The target is the ribonuclease E inhibitor RraB from Betaproteobacteria.

Target sequence: MQDTWPSDADGDVFRRLASDDFDFSMSHSIDFNVDFDSWPPSPDLVTVLKNQYPKLRVFEPRDGYRGYIQFVVDAKLTYELVMFVQSEVSALVRSYGGICESWGVMNK

Starting nanobody, numbered sequentially along the chain: QVQLQESGGGLVQPGGSLRLSCAASGSVSSIQSTGWYRQPPGKQREWVATINSTGFTLYADSVKGRFAISRDNAKNTVYLQMNDLKPEDTAVYYCNALSTEGFSWGQGTQVTVSS

Modelled complex:
Amino acid sequence: MQDTWPSDADGDVFRRLASDDFDFSMSHSIDFNVDFDSWPPSPDLVTVLKNQYPKLRVFEPRDGYRGYIQFVVDAKLTYELVMFVQSEVSALVRSYGGICESWGVMNK
Amino acid sequence: QVQLQESGGGLVQPGGSLRLSCAASGSVSSIQSTGWYRQPPGKQREWVATINSTGFTLYADSVKGRFAISRDNAKNTVYLQMNDLKPEDTAVYYCNALSTEGFSWGQGTQVTVSS
């Protein structure tokens, strides 16, 4: 029996998805968000991220909301994928004042 | 499904070099990127380098200028050339592939840098 997720905020999301009959056996569009301590992010960083993650949008600040970058990974949703993508991207963006620490998926 | 097999680890003195290989088999056409992670003793697995399907490469700051990732598409093999090795590079090195199935991992290969 290997269906337990860690007792953390991300694991809680996985448990809720399971309780809502999310289909973990199929591929999903998984959104990852990159936030920055100042806006705008370096154009060089945006180019690097888009080369690595071609499904990428830049959301400009508006109506009191901070700007951010969102990129999409099309894959089966697993806890490992979420943790390692966020870790890789955070390591990449840190020197530019960025962090990747939130994600989402829509239940199809 | 994607299967990955690492090779090339070993014991090397500081300042030395090693080349790791990651051979992929199975659903290799679904691979979006291939990368290397490492797990130092007593620490969490950390990202090292990535090469995507177009050949674009990325490196963690700690290895830039010393490590080079490359790919031989004919052999479905990704390499990590590690130069100027330091004791802090000691770790089990894992290759991984991001595909529509998520992350696939090899079993790891030990690299030990010791004087």
């Amino acid at each position: 029996m290997q269906d337990t997720w860690p007792s953390d905020a991300d694991g809680d999301v996985f448990r809720r998805l399971a309780s809502d009959d999310f289909d973990f056996s199929m591929s999903h569009s998984i959104d990852f968000n990159v936030d920055f301590d100042s806006w705008p992010p370096s154009p060089d960083l945006v180019t690097v991220l888009k080369n690595q993650y071609p499904k990428l949008r830049v959301f400009e600040p508006r109506d009191g909301y901070r700007g951010y970058i969102q990129f999409v990974v099309d894959a089966k949703l697993t806890y490992e994928l979420v943790m390692f993508v966020q870790s890789e991207v955070s390591a990449l963006v840190r020197s530019y004042g960025g962090i990747c620490e939130s994600w989402g998926v829509m239940n199809k | 499904q994607v299967q990955l097999q690492e090779s090339g680890g070993g014991l090397v003195q500081p300042g030395g070099s090693l080349r790791l290989s990651c051979a992929a088999s199975g659903s290799v056409s679904s691979i979006q990127s291939t990368g290397w992670y490492r797990q130092p003793p007593g620490k969490q697995r950390e990202w090292v380098a990535t090469i995507n399907s177009t050949g674009f490469t990325l490196y963690a700051d700690s290895v830039k200028g010393r490590f080079a990732i490359s790919r031989d598409n004919a052999k479905n093999t990704v390499y990590l050339q590690m130069n100027d090795l330091k004791p802090e590079d000691t770790a089990v090195y894992y290759c991984n592939a991001l595909s529509t199935e998520g992350f696939s991992w090899g079993q790891g290969t030990q690299v030990t840098v010791s004087s």

Every structure here is computed, and every binding outcome is inferred from those models rather than measured.

## Mutant 1

If the starting nanobody acquires F56L, which way does predicted binding move? Sharply downward. In CDR2, F56 rests against the target's helical V48 and N51, and with leucine the model finds no reliable placement for the binder. The broad ring may supply surface that this design depends on.

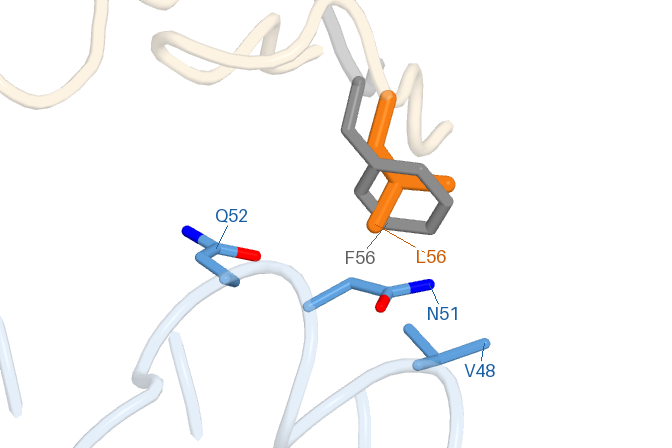
F56L near target V48, N51 and Q52, with the old side chain gray, the new one orange and target residues blue. Each close-up shows one of several predicted models, with close polar atoms joined by dashes; some don't hold up in repeat predictions, and the text doesn't count them.

## Mutant 2

Is L58V predicted to be better, worse or a tie? Better, and it becomes the running best. In CDR2, L58 lies against the target's Q52 and L92, while valine keeps only L92. A shorter nonpolar side chain may fit more comfortably between these helical residues.

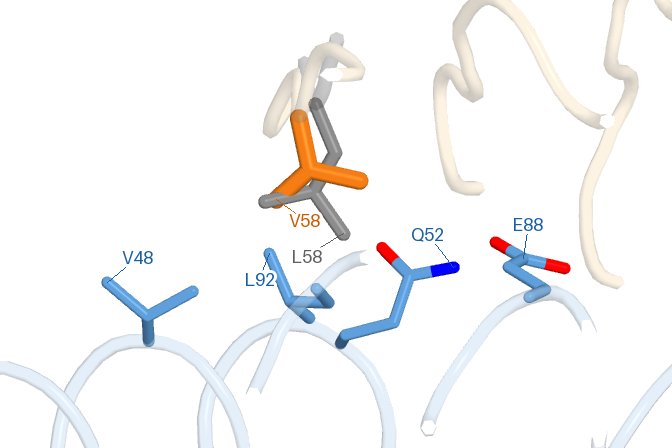
L58V beside target Q52 and L92.

## Mutant 3

How would binding shift if the running best, now carrying V58, took on F56L? It would likely weaken greatly. The ring that covered the target's V48 and N51 is gone, and the docking is again uncertain. V58 does not appear to compensate.

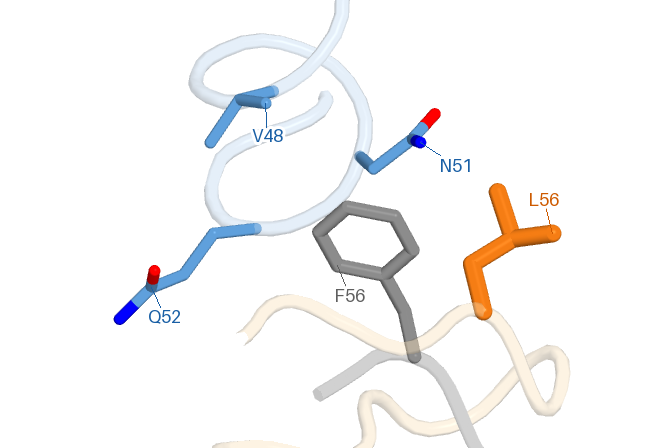
F56L beside target V48 and N51.

## Mutant 4

Suppose the running best acquires F56L/F103Y: where does binding go? Downward, most likely. L56 only grazes the target's N51, and in CDR3, Y103 keeps the target's F84 but loses L81 and V85. The binder's framework W47 also loses target E88 and A91. Still, adding tyrosine softens the predicted drop seen with F56L alone.

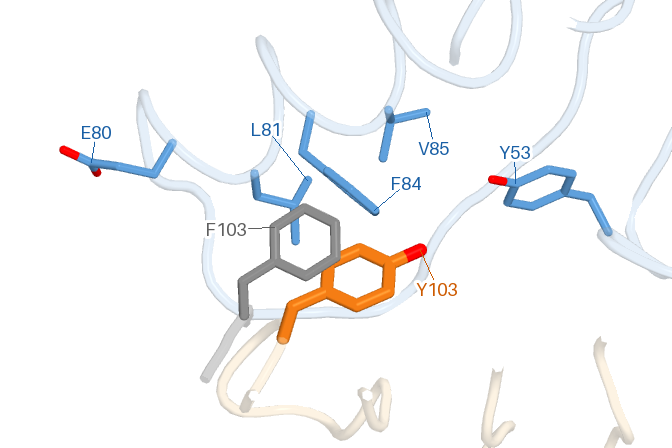
F103Y near target L81, F84 and V85.

## Mutant 5

Better, worse or tie for S99G/F103Y? A predicted tie, so neither change is kept. CDR3 position 99 only brushes the target's D74 and A75, before and after. Y103 adds target E80 to its contacts with L81, F84 and V85, but the binder's W105 stops leaning on E80 and its W47 loses a hydrogen bond to E88. These shifts may cancel.

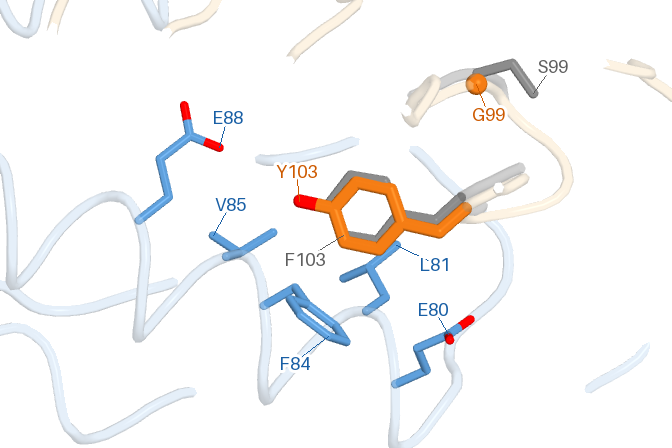
F103Y and S99G, shown with target E80, L81, F84 and V85.

## Mutant 6

What would N52D do to binding? It would likely weaken it severely. The binder's N52, in CDR2, hydrogen-bonds to the backbone of target N51, and the aspartate mutant has no dependable bound position. A plausible reason is that asparagine can donate a hydrogen to a backbone carbonyl, whereas charged aspartate cannot.

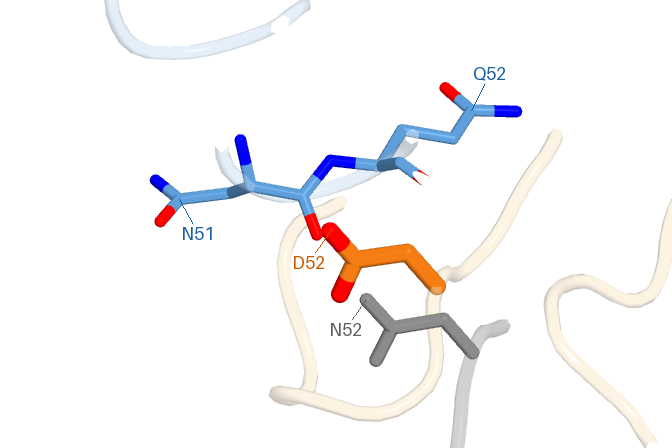
N52D beside target N51 and Q52.

## Mutant 7

If the running best gains S33R/S99M/G102E, which direction does binding take? Steeply downward, most likely. S33 in CDR1 skims the target's Q52, while in CDR3, S99 skims target D74 and A75, and G102 skims A75, K76 and L81. All three grow larger, and the model cannot settle the complex. Crowding is possible, but no single change can be blamed.

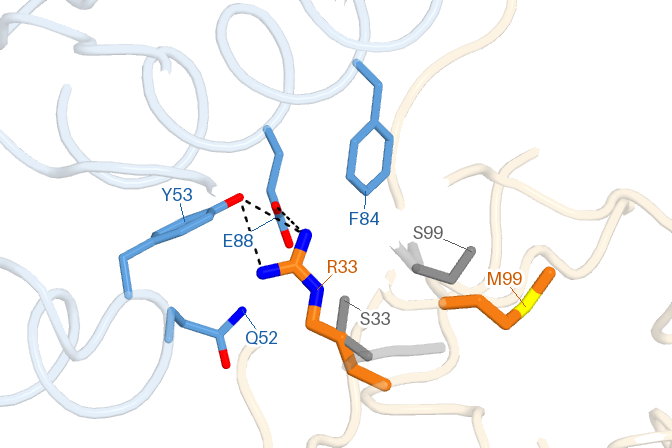
S33R and S99M, shown with target Q52, Y53, F84 and E88.

## Mutant 8

Does S33R alone rate as better, worse or a tie? A predicted tie, and it is set aside. Where serine hardly reached the target's Q52, arginine forms a salt bridge with target E88. The binder's W47 loses its hydrogen bond to that glutamate, perhaps offsetting the gain. The previous mutant's drop therefore seems to require S99M, G102E or both.

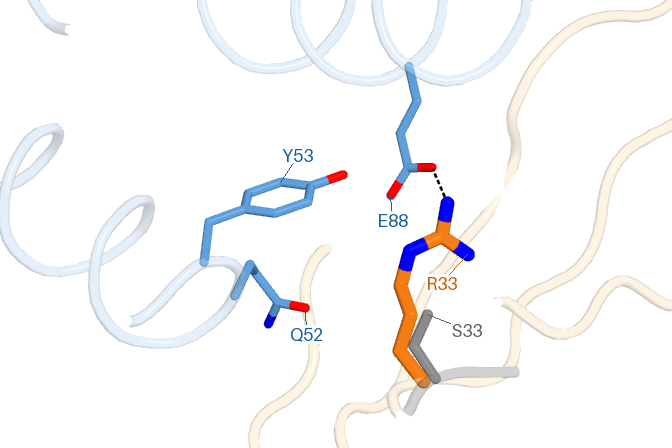
S33R near target Q52 and E88.

## Mutant 9

How would binding respond to Q32M/V58A? It would likely fall a long way. Q32 in CDR1 hydrogen-bonds to the backbone of D74 in a target strand, and V58 sits against target L92. Methionine lacks the amide and alanine has little reach, so either could explain why the mutant has no trustworthy placement.

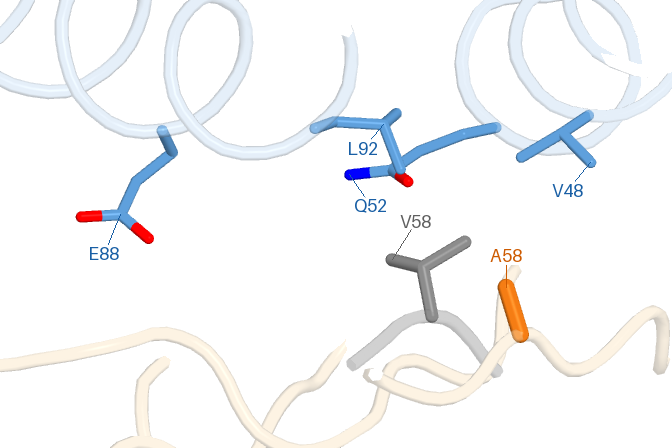
V58A near target Q52 and L92.

## Mutant 10

Give the running best T100N: which way does binding move? Far downward, the prediction says. Both threonine and asparagine at this CDR3 position form a backbone-to-backbone hydrogen bond with K76 in a target loop. The contacts do not explain the loss.

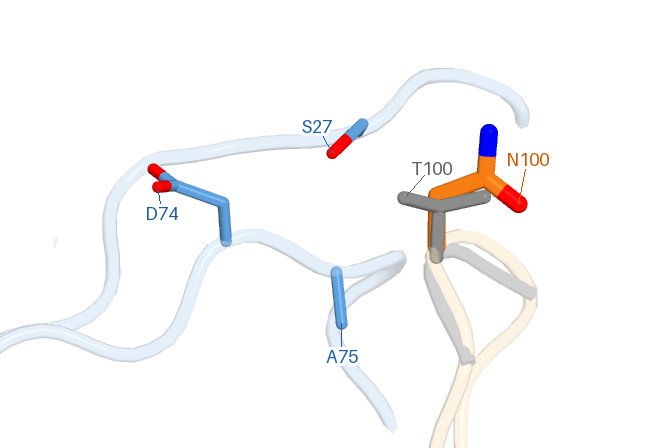
T100N near target S27, D74 and A75.

## Mutant 11

Which tag suits S33R/T57P: better, worse or tie? Better in the prediction, and both changes join the running best. R33 again trades serine's slight touch on target Q52 for a salt bridge with E88, and the binder's W47 again loses its hydrogen bond there. In CDR2, T57 had no stable contact, and P57 just grazes target Q52. Since S33R alone tied, proline seems to make the difference in this pairing, possibly by stiffening the loop.

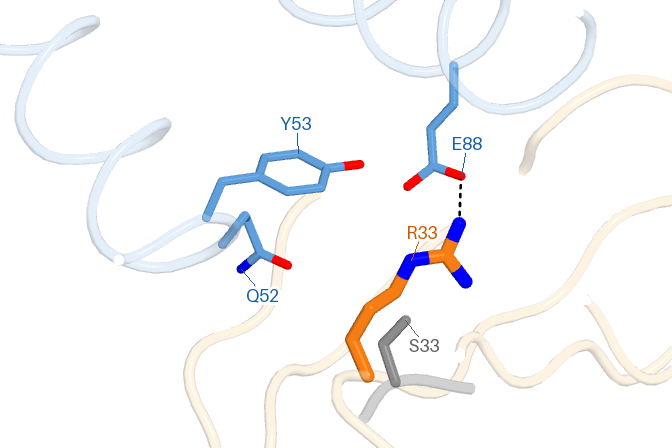
S33R beside target Q52, Y53 and E88.

## Mutant 12

How would binding shift with F103Y alone? It would probably not shift, so the running best stands. Tyrosine keeps phenylalanine's contacts with the target's F84 and V85 and adds L81, while the binder's R33 gains target Y53. Either ring appears to suit this nonpolar helix face.

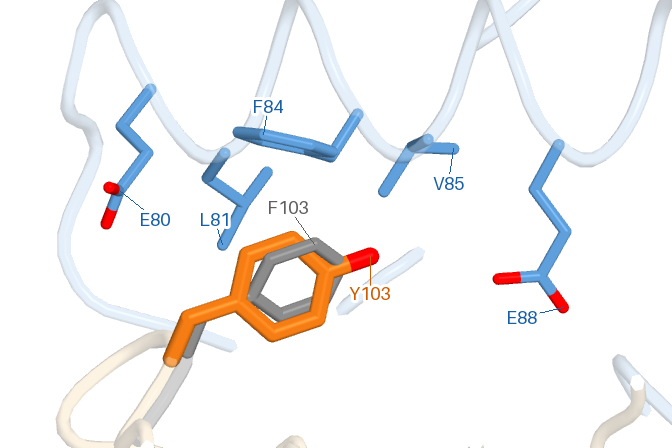
F103Y beside target L81, F84 and V85.

## Mutant 13

If the running best acquires F103L, where does binding head? Sharply downward, most likely. Leucine keeps the target's F84 and picks up E80 and L81, but loses V85. The binder's T50 and V58 gain contacts, yet its R45 leaves target F84, W47 leaves A91, and F56 loses a backbone hydrogen bond to Q52. An aromatic ring at 103 may help seat the whole binder.

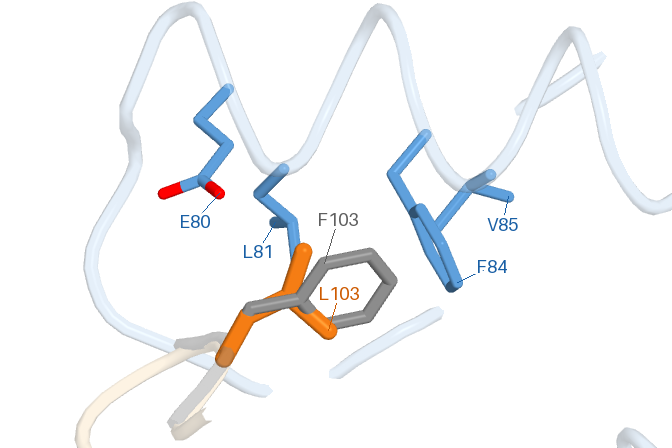
F103L beside target E80, L81, F84 and V85.

## Mutant 14

Is R33N/I51H/F56Q better, worse or a tie? Much worse, by prediction. N33 swaps the salt bridge with target E88 for a hydrogen bond to the backbone of Q52. CDR2 position 51 has no lasting contact either way. Q56 gives up the ring's contacts with target V48 and Q52 and scarcely reaches N51, and the binder's W105 loses its hydrogen bond to E80. Lost charge and lost nonpolar surface may both contribute.

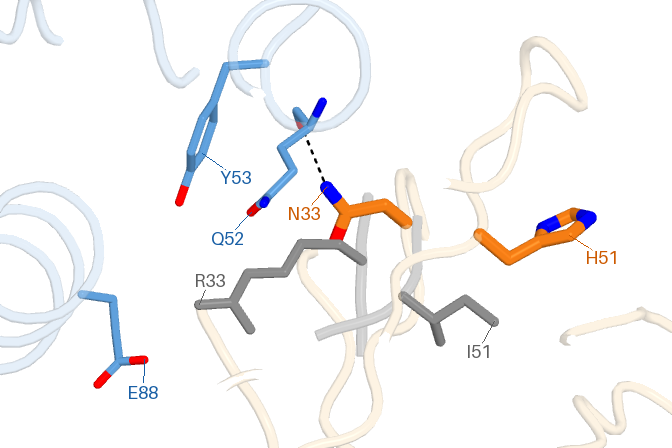
R33N and I51H, shown with target Q52, Y53 and E88.

## Mutant 15

Would T100E shift binding? Probably not, and it is left out. The backbone hydrogen bond to the target's K76 persists, as it did with asparagine. That bond needs no particular side chain, and the contacts leave open why glutamate is tolerated when asparagine is not.

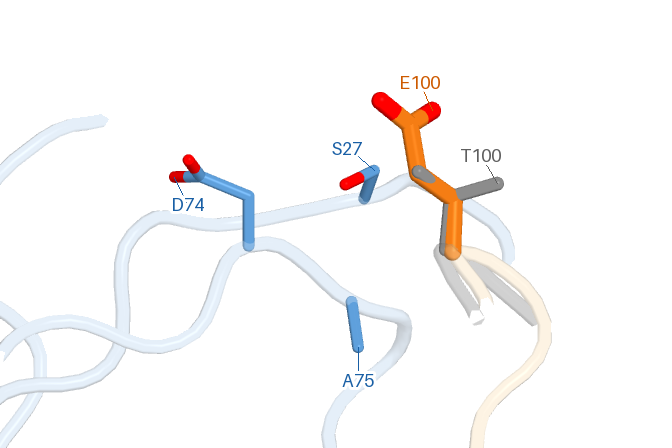
T100E near target S27, D74 and A75.

## Mutant 16

With V28T/F103Y added, which way does binding move? Probably nowhere, so the running best is unchanged. CDR1 position 28 makes no consistent contact with either side chain, and Y103 again adds the target's L81 to F84 and V85. The binder's R33 gains target Q52 and Y53, while its L98 loses V73, perhaps an even exchange.

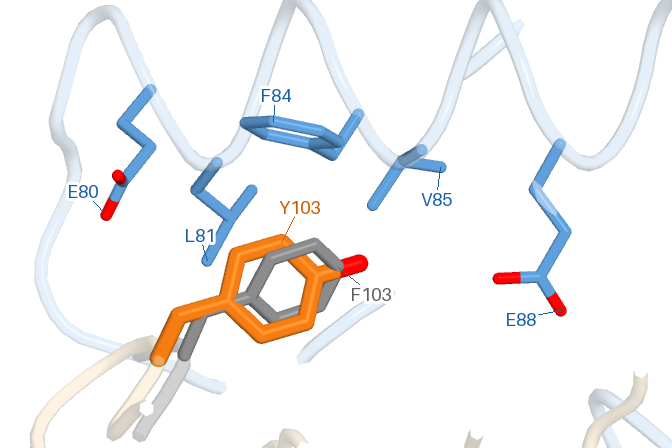
F103Y beside target L81, F84 and V85.

## Mutant 17

Better, worse or tie for F56L/S99N/F103Y? Better in the prediction, and all three enter the running best. L56 loses the target's V48 but keeps N51 and the backbone hydrogen bond to Q52. N99, like serine, only brushes target D74 and A75, and Y103 exchanges V85 for L81 while keeping F84. The binder's R33 now lies against target Q52 and hydrogen-bonds to its side chain and backbone, although the binder's Q32 and L98 lose target D74 and V73.

No one change can take the credit. Leucine at 56 hurt earlier predictions, so its effect seems to depend on context, perhaps on support from R33 and P57.

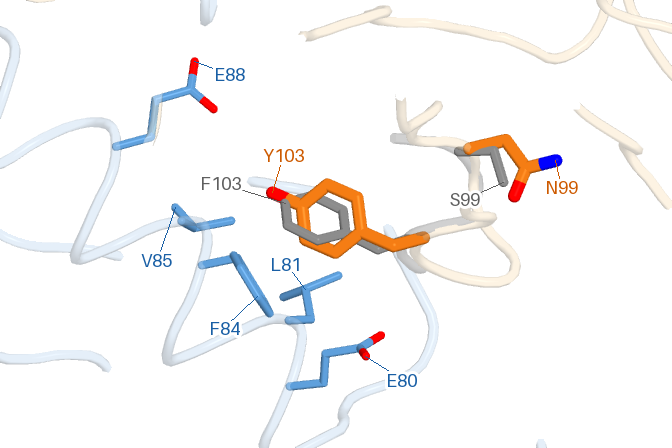
F103Y and S99N, shown with target L81, F84 and V85.

## Mutant 18

What would happen to binding with R33T/P57T/Y103F? It would likely weaken drastically, and the model offers no credible docking. Threonine is too short and uncharged to reproduce R33's network with the target's Q52, Y53 and E88. P57, which grazed target Q52, and Y103, which lay against L81 and F84, both revert. The two rings at 103 tied earlier, which casts suspicion on the other changes without proving it.

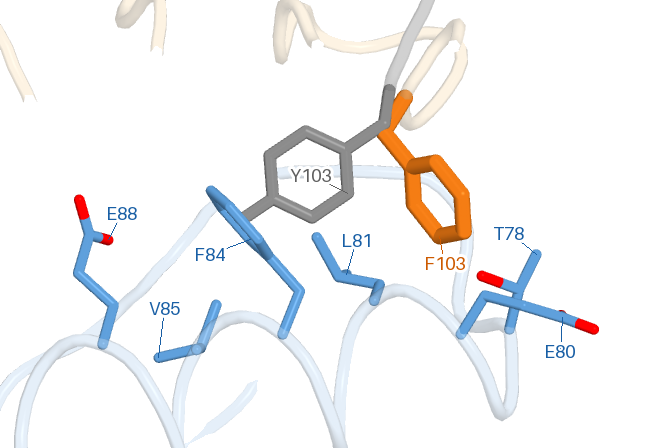
Y103F near target L81, F84 and V85.

## Mutant 19

If the running best acquires T50Y/N52D/E101M, which direction does binding move? Far downward, most likely. The changes replace the binder's T50 (CDR2), hydrogen-bonded to target E88, its N52, bonded to the backbone of N51, and its E101 (CDR3), salt-bridged to K76. No convincing complex emerges. N52D was very damaging alone in an earlier prediction, so the cost of the other two is unknown.

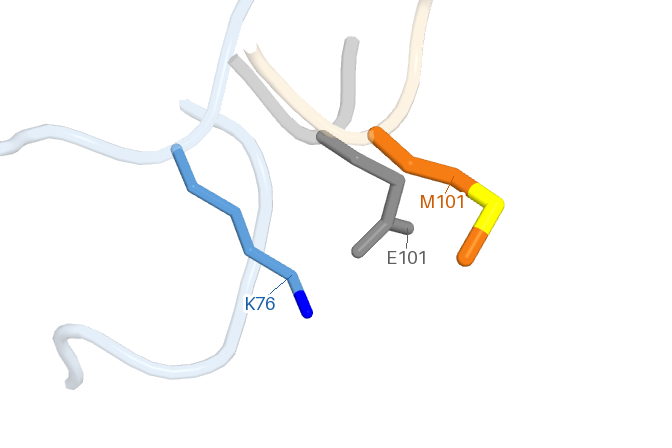
E101M near target K76, with the mutant laid onto the earlier design's pose.

## What the predictions favor

The best design overall is mutant 17, which carries S33R/F56L/T57P/L58V/S99N/F103Y. It is predicted to bind far better than the starting nanobody, with a confidently modelled interface.

Final sequence: QVQLQESGGGLVQPGGSLRLSCAASGSVSSIQRTGWYRQPPGKQREWVATINSTGLPVYADSVKGRFAISRDNAKNTVYLQMNDLKPEDTAVYYCNALNTEGYSWGQGTQVTVSS

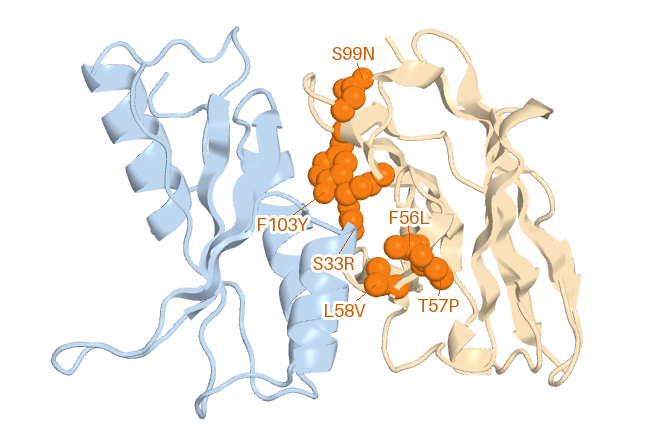
The whole final complex, with the target pale blue, the binder pale orange and side chains that differ from the start as orange spheres.

The predictions favor covering the target's F84 with large side chains: the binder's framework Y37, R45 and W105, plus phenylalanine or tyrosine at 103. Nearby, the binder's W47 and a compact valine at 58 cover target L92.

The target's charged residues are met by polar partners. Its E88 takes hydrogen bonds from the binder's Y37 and T50 and a salt bridge from R33, and its E80 bonds to W105. Its K76 pairs with the binder's E101 and the backbone at 100.

Around the target's N51 and Q52, the models favor asparagine at binder position 52, arginine at 33 together with proline at 57, and a nonpolar residue at 56, where leucine succeeds only in the final combination.

The changes to avoid, according to the predictions, are N52D, T100N and F103L, along with F56L alone in the early designs. Combinations that remove R33, shrink V58 to alanine or enlarge both S99 and G102 also fare poorly, though the individual causes remain uncertain.